# Nanobody mutations against a Nitrobacteraceae head-tail connector protein

The target is a head-tail connector protein from Nitrobacteraceae.

Target sequence: MPIVVVTPPTVFPVSRADAKKHLHAEEFADDDVYIDGLIAAATGHMDGPAGSLGRAIMPQVLEWRGDSFGFCDIRLAFPPVVNIVSVKYDDEDGAEQIVPGTDYRLVGQPGMPRVALTYGASWPQVMSQSEAVRVRYNAGYPDAASVPAPIKQAILLLVGHWYANREAVVVGSTVAELPLAVRGLLFPFQSLA

Starting nanobody, numbered sequentially along the chain: QVQLVETGGGLVQPGGSLKLSCAASGSISSFQMIGWYRQAPGKQRELVATMVGETLTLSEDSVKGRFTISRDNAKNTVYLQMNSLKPEDTAVYYCNARDVDLFATFYWGQGTQVTVSS

Structure prediction before any mutation:
Amino acid sequence: MPIVVVTPPTVFPVSRADAKKHLHAEEFADDDVYIDGLIAAATGHMDGPAGSLGRAIMPQVLEWRGDSFGFCDIRLAFPPVVNIVSVKYDDEDGAEQIVPGTDYRLVGQPGMPRVALTYGASWPQVMSQSEAVRVRYNAGYPDAASVPAPIKQAILLLVGHWYANREAVVVGSTVAELPLAVRGLLFPFQSLA
Amino acid sequence: QVQLVETGGGLVQPGGSLKLSCAASGSISSFQMIGWYRQAPGKQRELVATMVGETLTLSEDSVKGRFTISRDNAKNTVYLQMNSLKPEDTAVYYCNARDVDLFATFYWGQGTQVTVSS
Repeated sequence: MPIVVVTPPTVFPVSRADAKKHLHAEEFADDDVYIDGLIAAATGHMDGPAGSLGRAIMPQVLEWRGDSFGFCDIRLAFPPVVNIVSVKYDDEDGAEQIVPGTDYRLVGQPGMPRVALTYGASWPQVMSQSEAVRVRYNAGYPDAASVPAPIKQAILLLVGHWYANREAVVVGSTVAELPLAVRGLLFPFQSLA
Repeated sequence: QVQLVETGGGLVQPGGSLKLSCAASGSISSFQMIGWYRQAPGKQRELVATMVGETLTLSEDSVKGRFTISRDNAKNTVYLQMNSLKPEDTAVYYCNARDVDLFATFYWGQGTQVTVSS
């Protein structure tokens, strides 16, 4: 089932100042906008549904969309999952309805976040159509300080690599060691999305 | 392989406008970072404006408010609208694209000359 980004992150895990310190570029501003772009590109490689990590890094609002509530708990991708914003569905007449918050709960934290029914509750009847059920949730670490250090270091390694090679159009001079170092830092955080 | 072709350069008087186009031979929606650089005689190539992902745009302070980057995914083309041109903007303008891959394949165009002189 696809996960849709409702509200993308507005902040990055690594600041310009931190990147400039890593790059030894603190004493001049000529590359500041370029460095911002590199931070954004490196973050976009990892963060959220558009990234390769399978995690939400910076705070964002995501939405799981399904055809029905199904028979099992609804698994929410891109941990860390913070809370459920809403559970909505199209009723049999096609009108959008809201499941009361008392009828479900977030369980399986932190490893396997899922939406489950509370005891005695049942899912309502749903219109037979694509994406008739929508679960909106908050995801990501609360701020840059809360982002695990290995993720921030992986971003800095990518930024550093790209910064050092910004003018080189060198075919066939790929350094395999950088991908291994980045992959090693990120391995504990990989999630099946 | 993706090829990038810049067009729209030329000679213009101070205060004038030009619109640069960067046409890609393949889809631009897969690029993590695509944008415009320029190189004046005797200077290093510098970033002018870039798009990161689909919606984030960044511009150098010296061109902010005067230059606008945009894209047309259906035409696989990135644009640079340059207004209020100054002699300091004289340079060869290059399009550059970077893939989302960890090995970050770089694609450069051949460049288009922009000359701002009275």

All structures and binding effects are predictions from evaluating modelled interfaces, and none is measured.

## Round 1

The binder bearing Gln32Leu, Met33Ile and Phe106Tyr is predicted to underperform the parent sequence, here the starting nanobody, by a wide margin. In the parent, CDR1 residue Met33 packs against target Tyr34 and Gly37, while Gln32 and the CDR3 residue Phe106 only graze the target. The variant cannot be placed reliably, so the loss is not traceable to any one mutation.

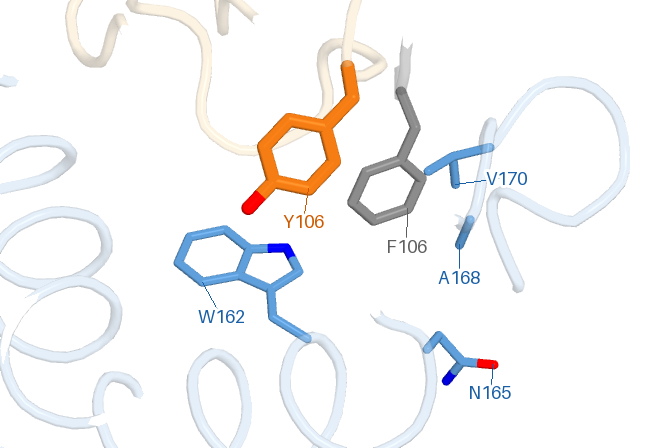
Phe106Tyr near target Trp162, Asn165 and Ala168, with the old side chain gray, the new one orange and target residues blue. Throughout, dashed lines are the polar contacts of just the one model drawn; the text goes by what most predictions agree on, which may be fewer bonds.

## Round 2

Against the parent sequence, the Val52Leu, Leu58Tyr and Ala104Leu variant loses heavily on predicted affinity. Parent Val52, in CDR2, rests on a helical patch of small target residues, Gly37, Ala40 and Ala41. Binder Leu58 meets target Asp36, and Ala104 meets target Trp162. All three replacements add bulk, which could crowd a close fit, but no dependable pose emerges to show this.

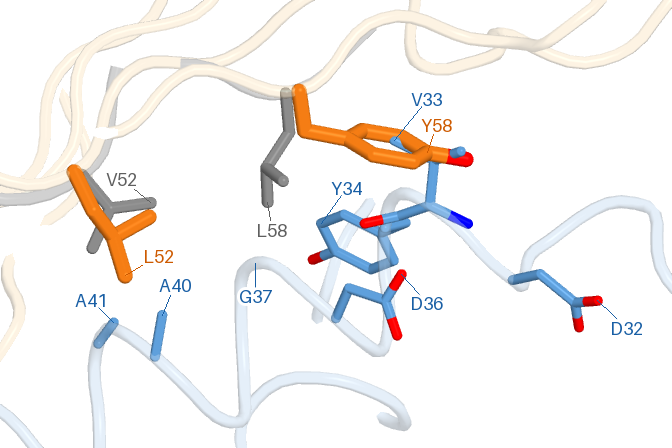
Val52Leu and Leu58Tyr overlaid on the parent pose, near target Asp36, Gly37, Ala40 and Ala41.

## Round 3

The predicted affinity conferred by Leu102Phe roughly equals that of the parent sequence. In CDR3, leucine contacts target Leu158, and the larger ring also reaches His45 and Pro179. Meanwhile, binder Arg98 trades its packing on target Tyr34 for packing on Trp162. The site appears to accept either hydrophobic side chain, and the parent is retained.

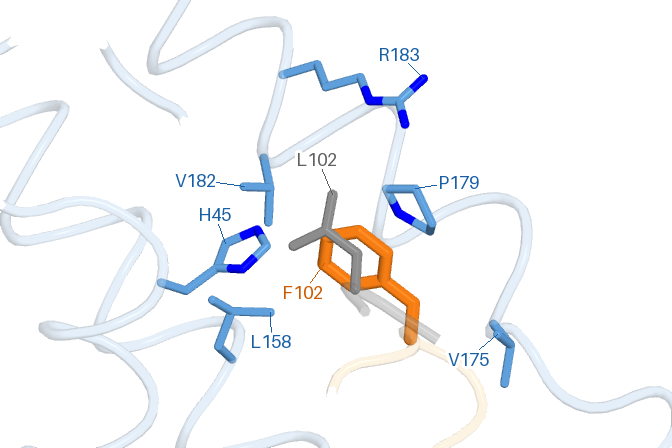
Leu102Phe near target His45, Leu158 and Pro179.

## Round 4

Our calculations indicate that Ala104Leu is about neutral toward complex formation with the target. Leucine keeps the contact with target Trp162, extends to His161, Ala176 and Leu178, and forms a backbone-to-backbone hydrogen bond with Ala176. However, neighboring binder Phe103 loses its packing on target Pro179, which may offset these additions. The mutation is not kept, and its neutrality suggests that the loss in round 2 involves the CDR2 changes.

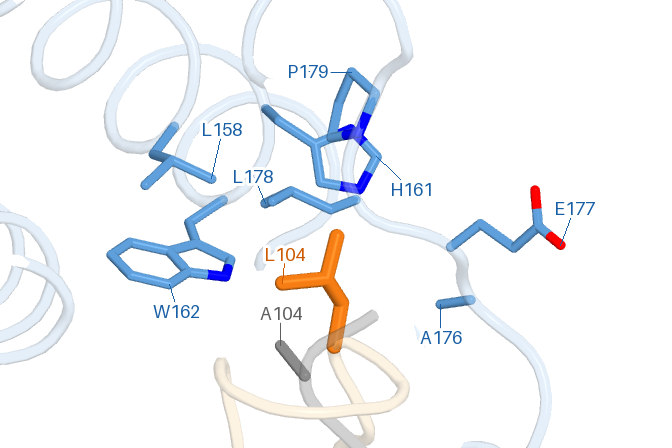
Ala104Leu near target His161, Trp162, Ala176 and Leu178.

## Round 5

Given Leu56Met, Phe103Ser and Ala104Ser, the variant is expected to fall short of the parent sequence in binding the target. Parent Phe103 packs against target Thr174 and Pro179, Ala104 against Trp162, and Leu56 lightly brushes Phe12 and Ala40. The serines remove nonpolar surface from CDR3, a plausible cost, but the binding mode is uncertain and the CDR2 mutation may also contribute.

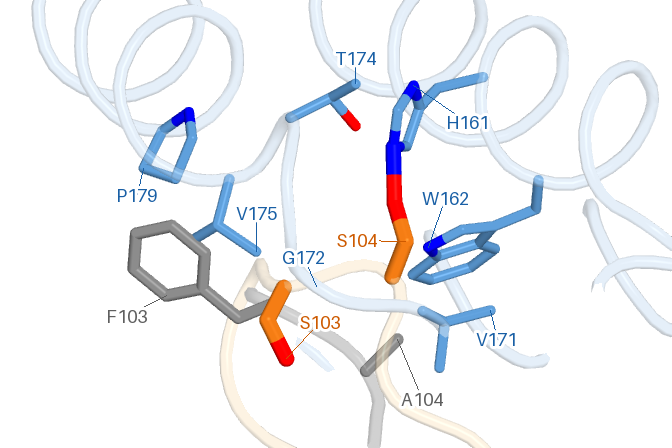
Phe103Ser and Ala104Ser near target Trp162, Thr174 and Pro179.

## Round 6

The binder bearing Gln32Trp is predicted to underperform the parent sequence. Glutamine makes only glancing contact with target Ala41, Gly44 and His45, and the tryptophan variant has no well-defined placement. A large, rigid indole may be difficult to accommodate beside this stretch of the target.

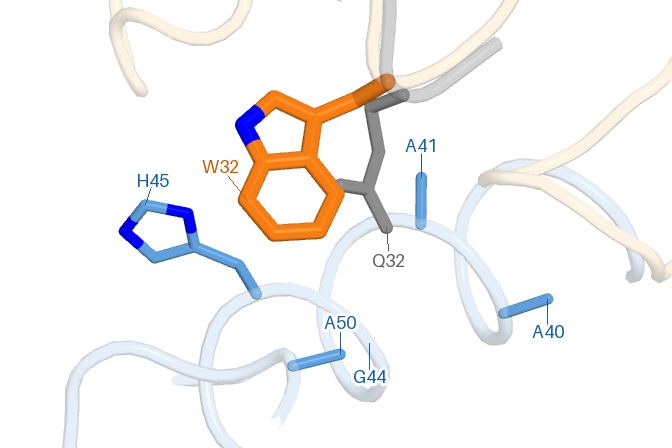
Gln32Trp near target Ala41, Gly44 and His45.

## Round 7

Against the parent sequence, the Gln32Leu, Leu102Glu and Phe103Tyr variant loses substantially on predicted affinity. Glutamate puts a charge where leucine packs against target Leu158, and tyrosine adds a hydroxyl to the ring that meets target Thr174 and Pro179. Burying polar groups without partners can be costly. With no trustworthy pose, however, that explanation cannot be separated from an effect of Gln32Leu.

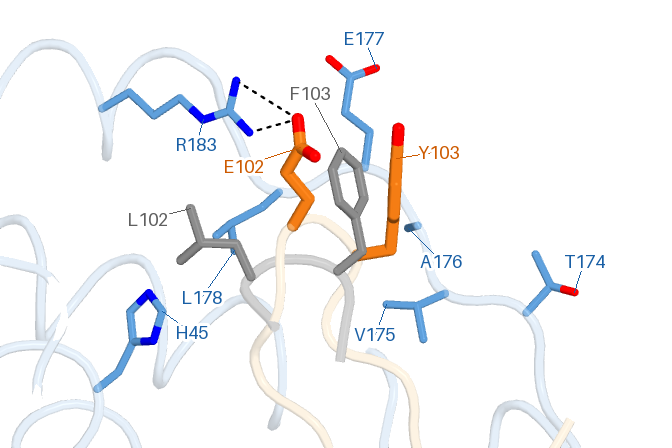
Phe103Tyr and Leu102Glu near target His45, Thr174 and Arg183.

## Round 8

The predicted affinity conferred by Leu56Val, Leu58Glu and Phe103Leu trails far behind that of the parent sequence. Parent Leu58 lies against target Asp36, so glutamate there might be repelled. The other mutations shorten the side chain near target Phe12 and remove the ring that meets target Pro179. The model does not settle on an arrangement that could distinguish these effects.

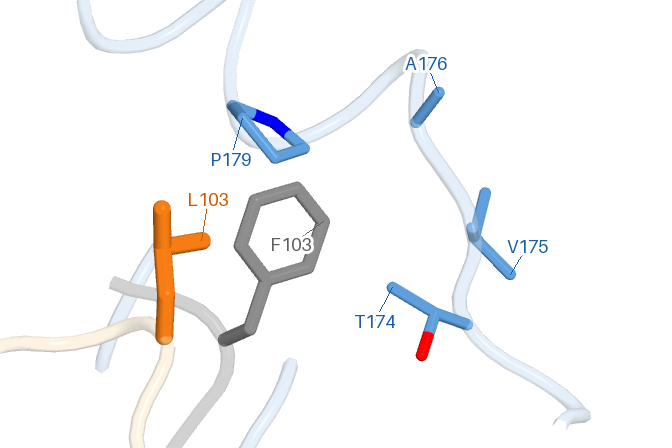
Phe103Leu overlaid on the parent pose, near target Thr174 and Pro179.

## Round 9

Our calculations indicate that Leu56Val alone strongly disfavors complex formation with the target. It could therefore account for the previous result without either accompanying mutation. The parent's marginal contacts with target Phe12 and Ala40 do not explain so large an effect, and the variant's position is unresolved. One possibility is that valine, which branches close to the backbone, alters the shape of CDR2.

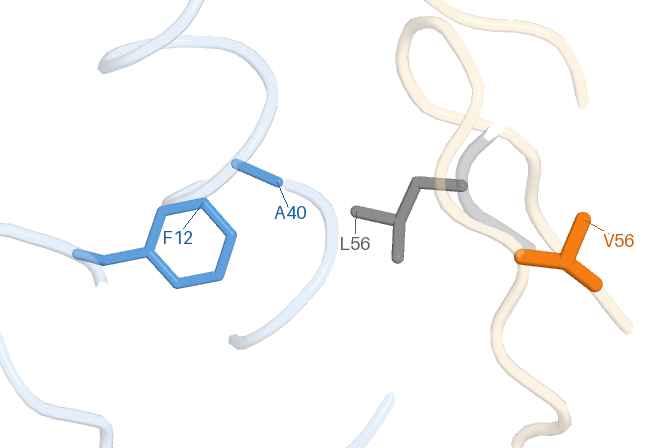
Leu56Val overlaid on the parent pose, near target Phe12 and Ala40.

## Round 10

Given Leu56Phe, Leu102Glu and Phe103Tyr, the variant is expected to fall far short of the parent sequence in binding the target. No reliable complex is obtained. The CDR3 pair, facing target Leu158 and Pro179 in the parent, is shared with round 7 and may be a common cause. Position 56 is itself sensitive, though, so the pair cannot be blamed alone.

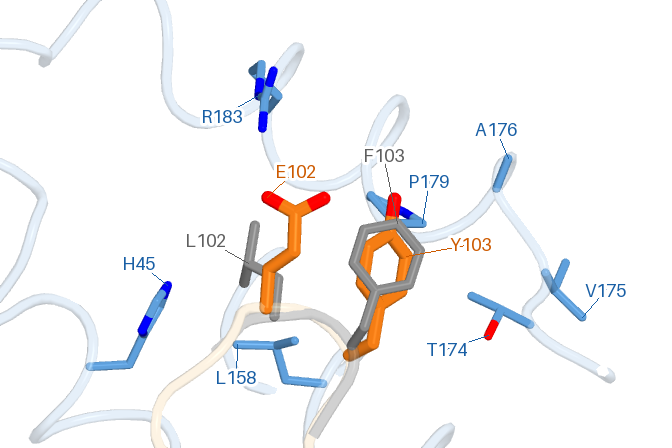
Phe103Tyr and Leu102Glu overlaid on the parent pose, near target His45, Leu158 and Pro179.

## Round 11

The binder bearing Gln32Asn is predicted to outperform the parent sequence. Asparagine keeps the amide but is shorter by a methylene, and the faint contacts with target Ala41, Gly44 and His45 give way to no persistent contact. Direct interactions thus do not explain the gain. Taken with round 6, the result suggests that a compact side chain lets the surrounding loops settle more easily. Gln32Asn is carried into the new parent.

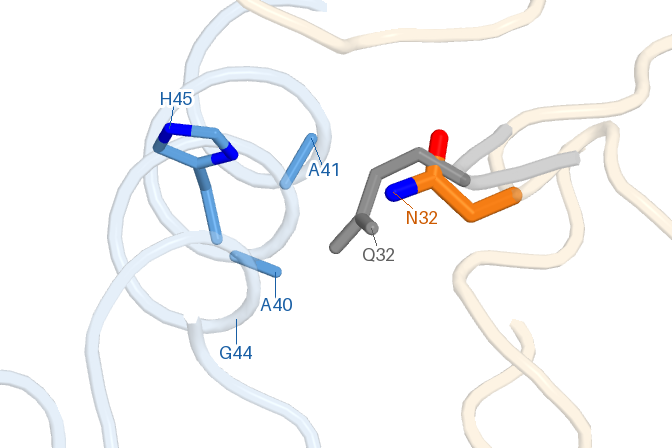
Gln32Asn near target Ala41, Gly44 and His45.

## Round 12

Against the updated parent sequence, the Phe106Asn variant loses on predicted affinity. Phenylalanine now packs against Arg166 in a target loop, whereas asparagine hydrogen bonds to the backbone of Arg166 and Ala168. Binder Leu102 also loses its packing on target His45. The new bonds, which must compete with water, seemingly fail to repay the lost packing, and Phe106 stays.

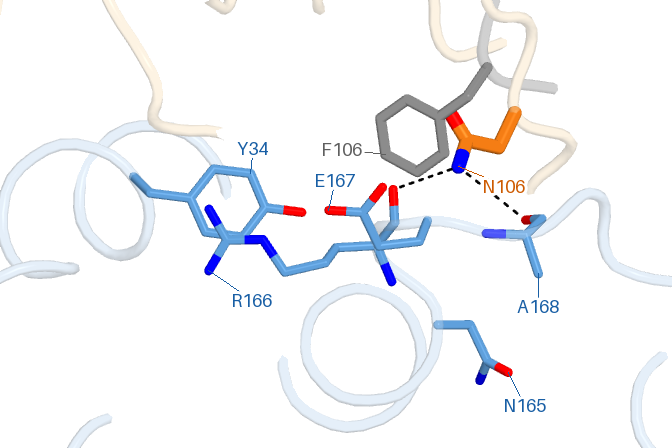
Phe106Asn near target Arg166, Glu167 and Ala168.

## Round 13

The predicted affinity conferred by Leu58Tyr, Arg98Tyr and Val100Tyr is far below that of the parent sequence. Parent Arg98 hydrogen bonds to target Tyr34 and packs against Trp162, while Val100 fits against target Ala41 and Trp162. Tyrosines could disrupt that bond and overfill the valine site. This remains conjecture, since the variant lacks a credible pose and also changes the residue facing target Asp36.

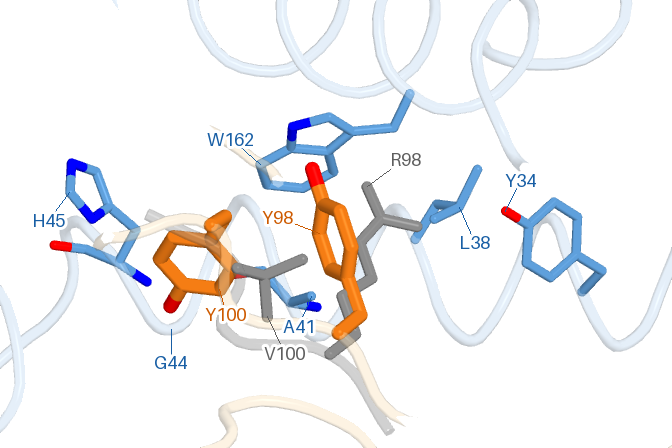
Arg98Tyr and Val100Tyr overlaid on the parent pose, near target Tyr34, Ala41 and Trp162.

## Round 14

Our calculations indicate that Phe106Tyr disfavors complex formation with the target. Tyrosine preserves packing on target Arg166, adds packing on Asn165 and hydrogen bonds to Tyr34. Binder Val100 also gains a backbone hydrogen bond to target His45. These contacts do not account for the loss. Since asparagine also loses here, the position may prefer a wholly nonpolar ring, and Phe106 is again retained.

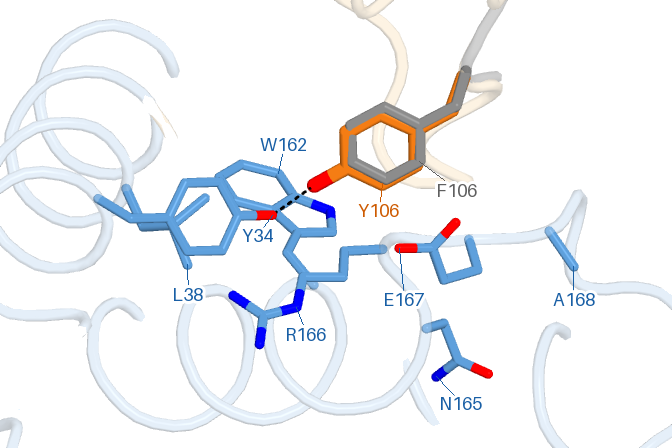
Phe106Tyr near target Tyr34, Asn165 and Arg166.

## Round 15

Given Leu58Trp, Thr105Val and Phe106Ile, the variant is expected to bind the target far more weakly than the parent sequence. Tryptophan adds bulk opposite target Asp36, and isoleucine removes the flat ring lying against target Arg166. Parent Thr105 has no lasting target contact. The variant's orientation is too uncertain to apportion the loss.

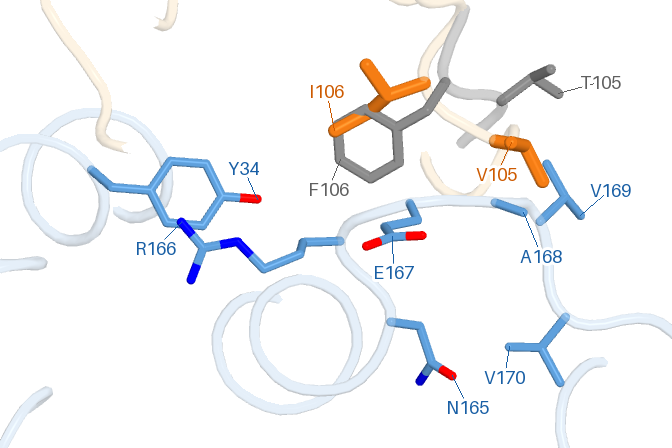
Phe106Ile and Thr105Val overlaid on the parent pose, near target Arg166, Ala168 and Val169.

## Round 16

The binder bearing Tyr107Ser is predicted to outperform the parent sequence. This CDR3 tyrosine makes no consistent target contact, and serine only skims target Ala168 and Val169. Elsewhere, binder framework residue Tyr37 gains packing on target Tyr34. Removing the ring may permit a closer approach, which would make the benefit indirect. Tyr107Ser joins Gln32Asn in the parent.

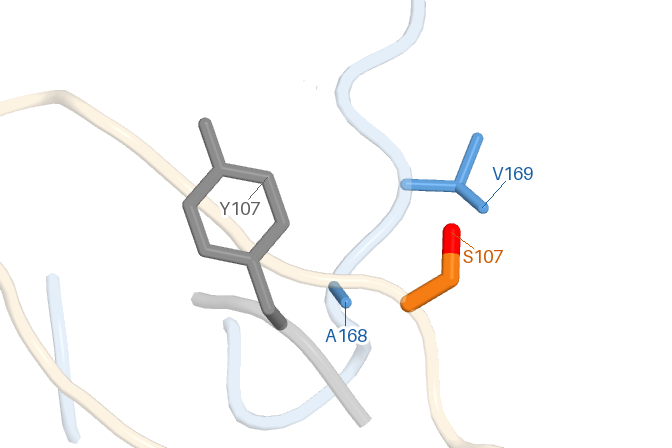
Tyr107Ser near target Ala168 and Val169, with the earlier binder overlaid on the variant's pose.

## Round 17

Against the parent sequence, the Asp99Ser, Asp101Leu and Leu102Asp variant wins on predicted affinity. In the parent, neither aspartate engages the target steadily, while Leu102 packs against target His45, Leu158 and Trp162 and hydrogen bonds to Trp162 through its backbone. In the variant, Leu101 takes over the packing on His45 and Leu158 and forms a backbone hydrogen bond to His45. Binder Asp102 makes no sustained contact, and Ser99 brushes target His45 and Trp162.

Binder Asn32 now packs against and hydrogen bonds to target His45, and Arg98 gains a hydrogen bond to the backbone of target Arg166. The loop appears to rearrange so that a leucine still covers the same patch, with one fewer negative charge in CDR3. No mutation is tested separately, so the gain belongs to the set, and all three are carried forward.

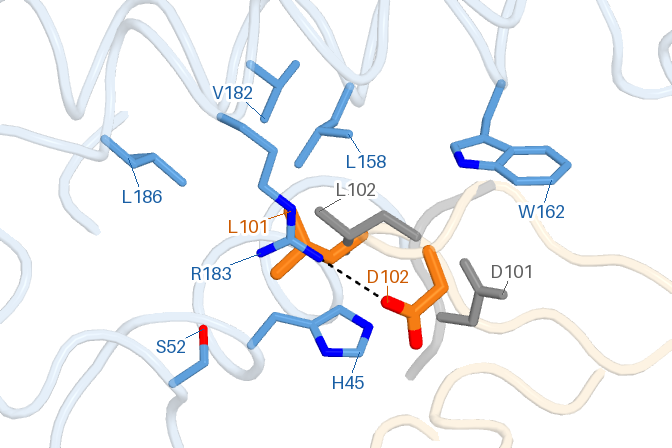
Leu102Asp and Asp101Leu near target His45, Leu158 and Trp162.

## Round 18

The predicted affinity conferred by Ile34Val is about equal to that of the parent sequence. Neither side chain at this CDR1 position maintains contact with the target, consistent with a conservative change having little effect. The parent keeps Ile34.

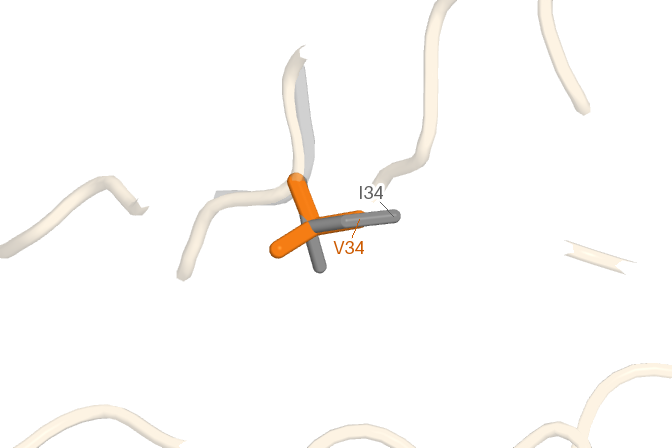
Ile34Val, with no target residue close enough to be drawn.

## Final design and target preferences

The best design is the round 17 variant, carrying Gln32Asn, Asp99Ser, Asp101Leu, Leu102Asp and Tyr107Ser. It is predicted to bind far better than the starting nanobody, and confidence in its modelled interface is moderate.

Final sequence: QVQLVETGGGLVQPGGSLKLSCAASGSISSFNMIGWYRQAPGKQRELVATMVGETLTLSEDSVKGRFTISRDNAKNTVYLQMNSLKPEDTAVYYCNARSVLDFATFSWGQGTQVTVSS

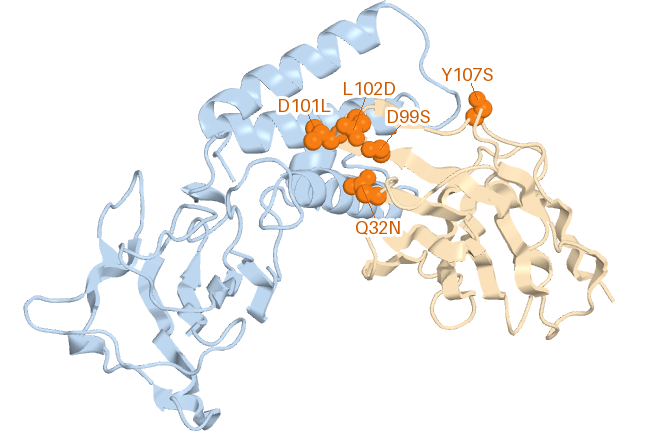
The whole final complex, with the target pale blue, the binder pale orange and side chains that differ from the start as orange spheres.

The predictions favor nonpolar CDR3 side chains against the target's helical surface around Leu158 and Trp162. Binder Val100 packs against both, along with Ala41 and Ala42. Leu101 covers target His45 and Leu158, and Phe103 meets target Leu158, His161, Leu178 and Pro179. Binder Thr105 adds packing on target Trp162 and Val169. An acidic residue at binder position 102 is accommodated in the design where position 101 supplies the leucine.

Along the target helix from Val33 to Ala41, the modelled fit relies on the medium-sized nonpolar side chains of binder Met33, Leu47, Val52 and Leu58, with Glu60 also against target Val33. Polar anchors complete the interface. Binder Asn32 hydrogen bonds to target His45 and the Ala41 backbone, Arg98 bonds to target Tyr34 and the Arg166 backbone, and framework Arg45 forms a salt bridge with target Glu167.

The predictions also favor a compact amide at binder position 32, a small residue at 107, and retention of Leu56 and Phe106. They argue against tryptophan at 32, valine at 56, and asparagine or tyrosine at 106. Bulky replacements at 52, 58 and 100 lose only in combinations, so the case against them is weaker. Extra contacts alone, as with Leu102Phe, Ala104Leu and Phe106Tyr, bring no predicted gain in affinity.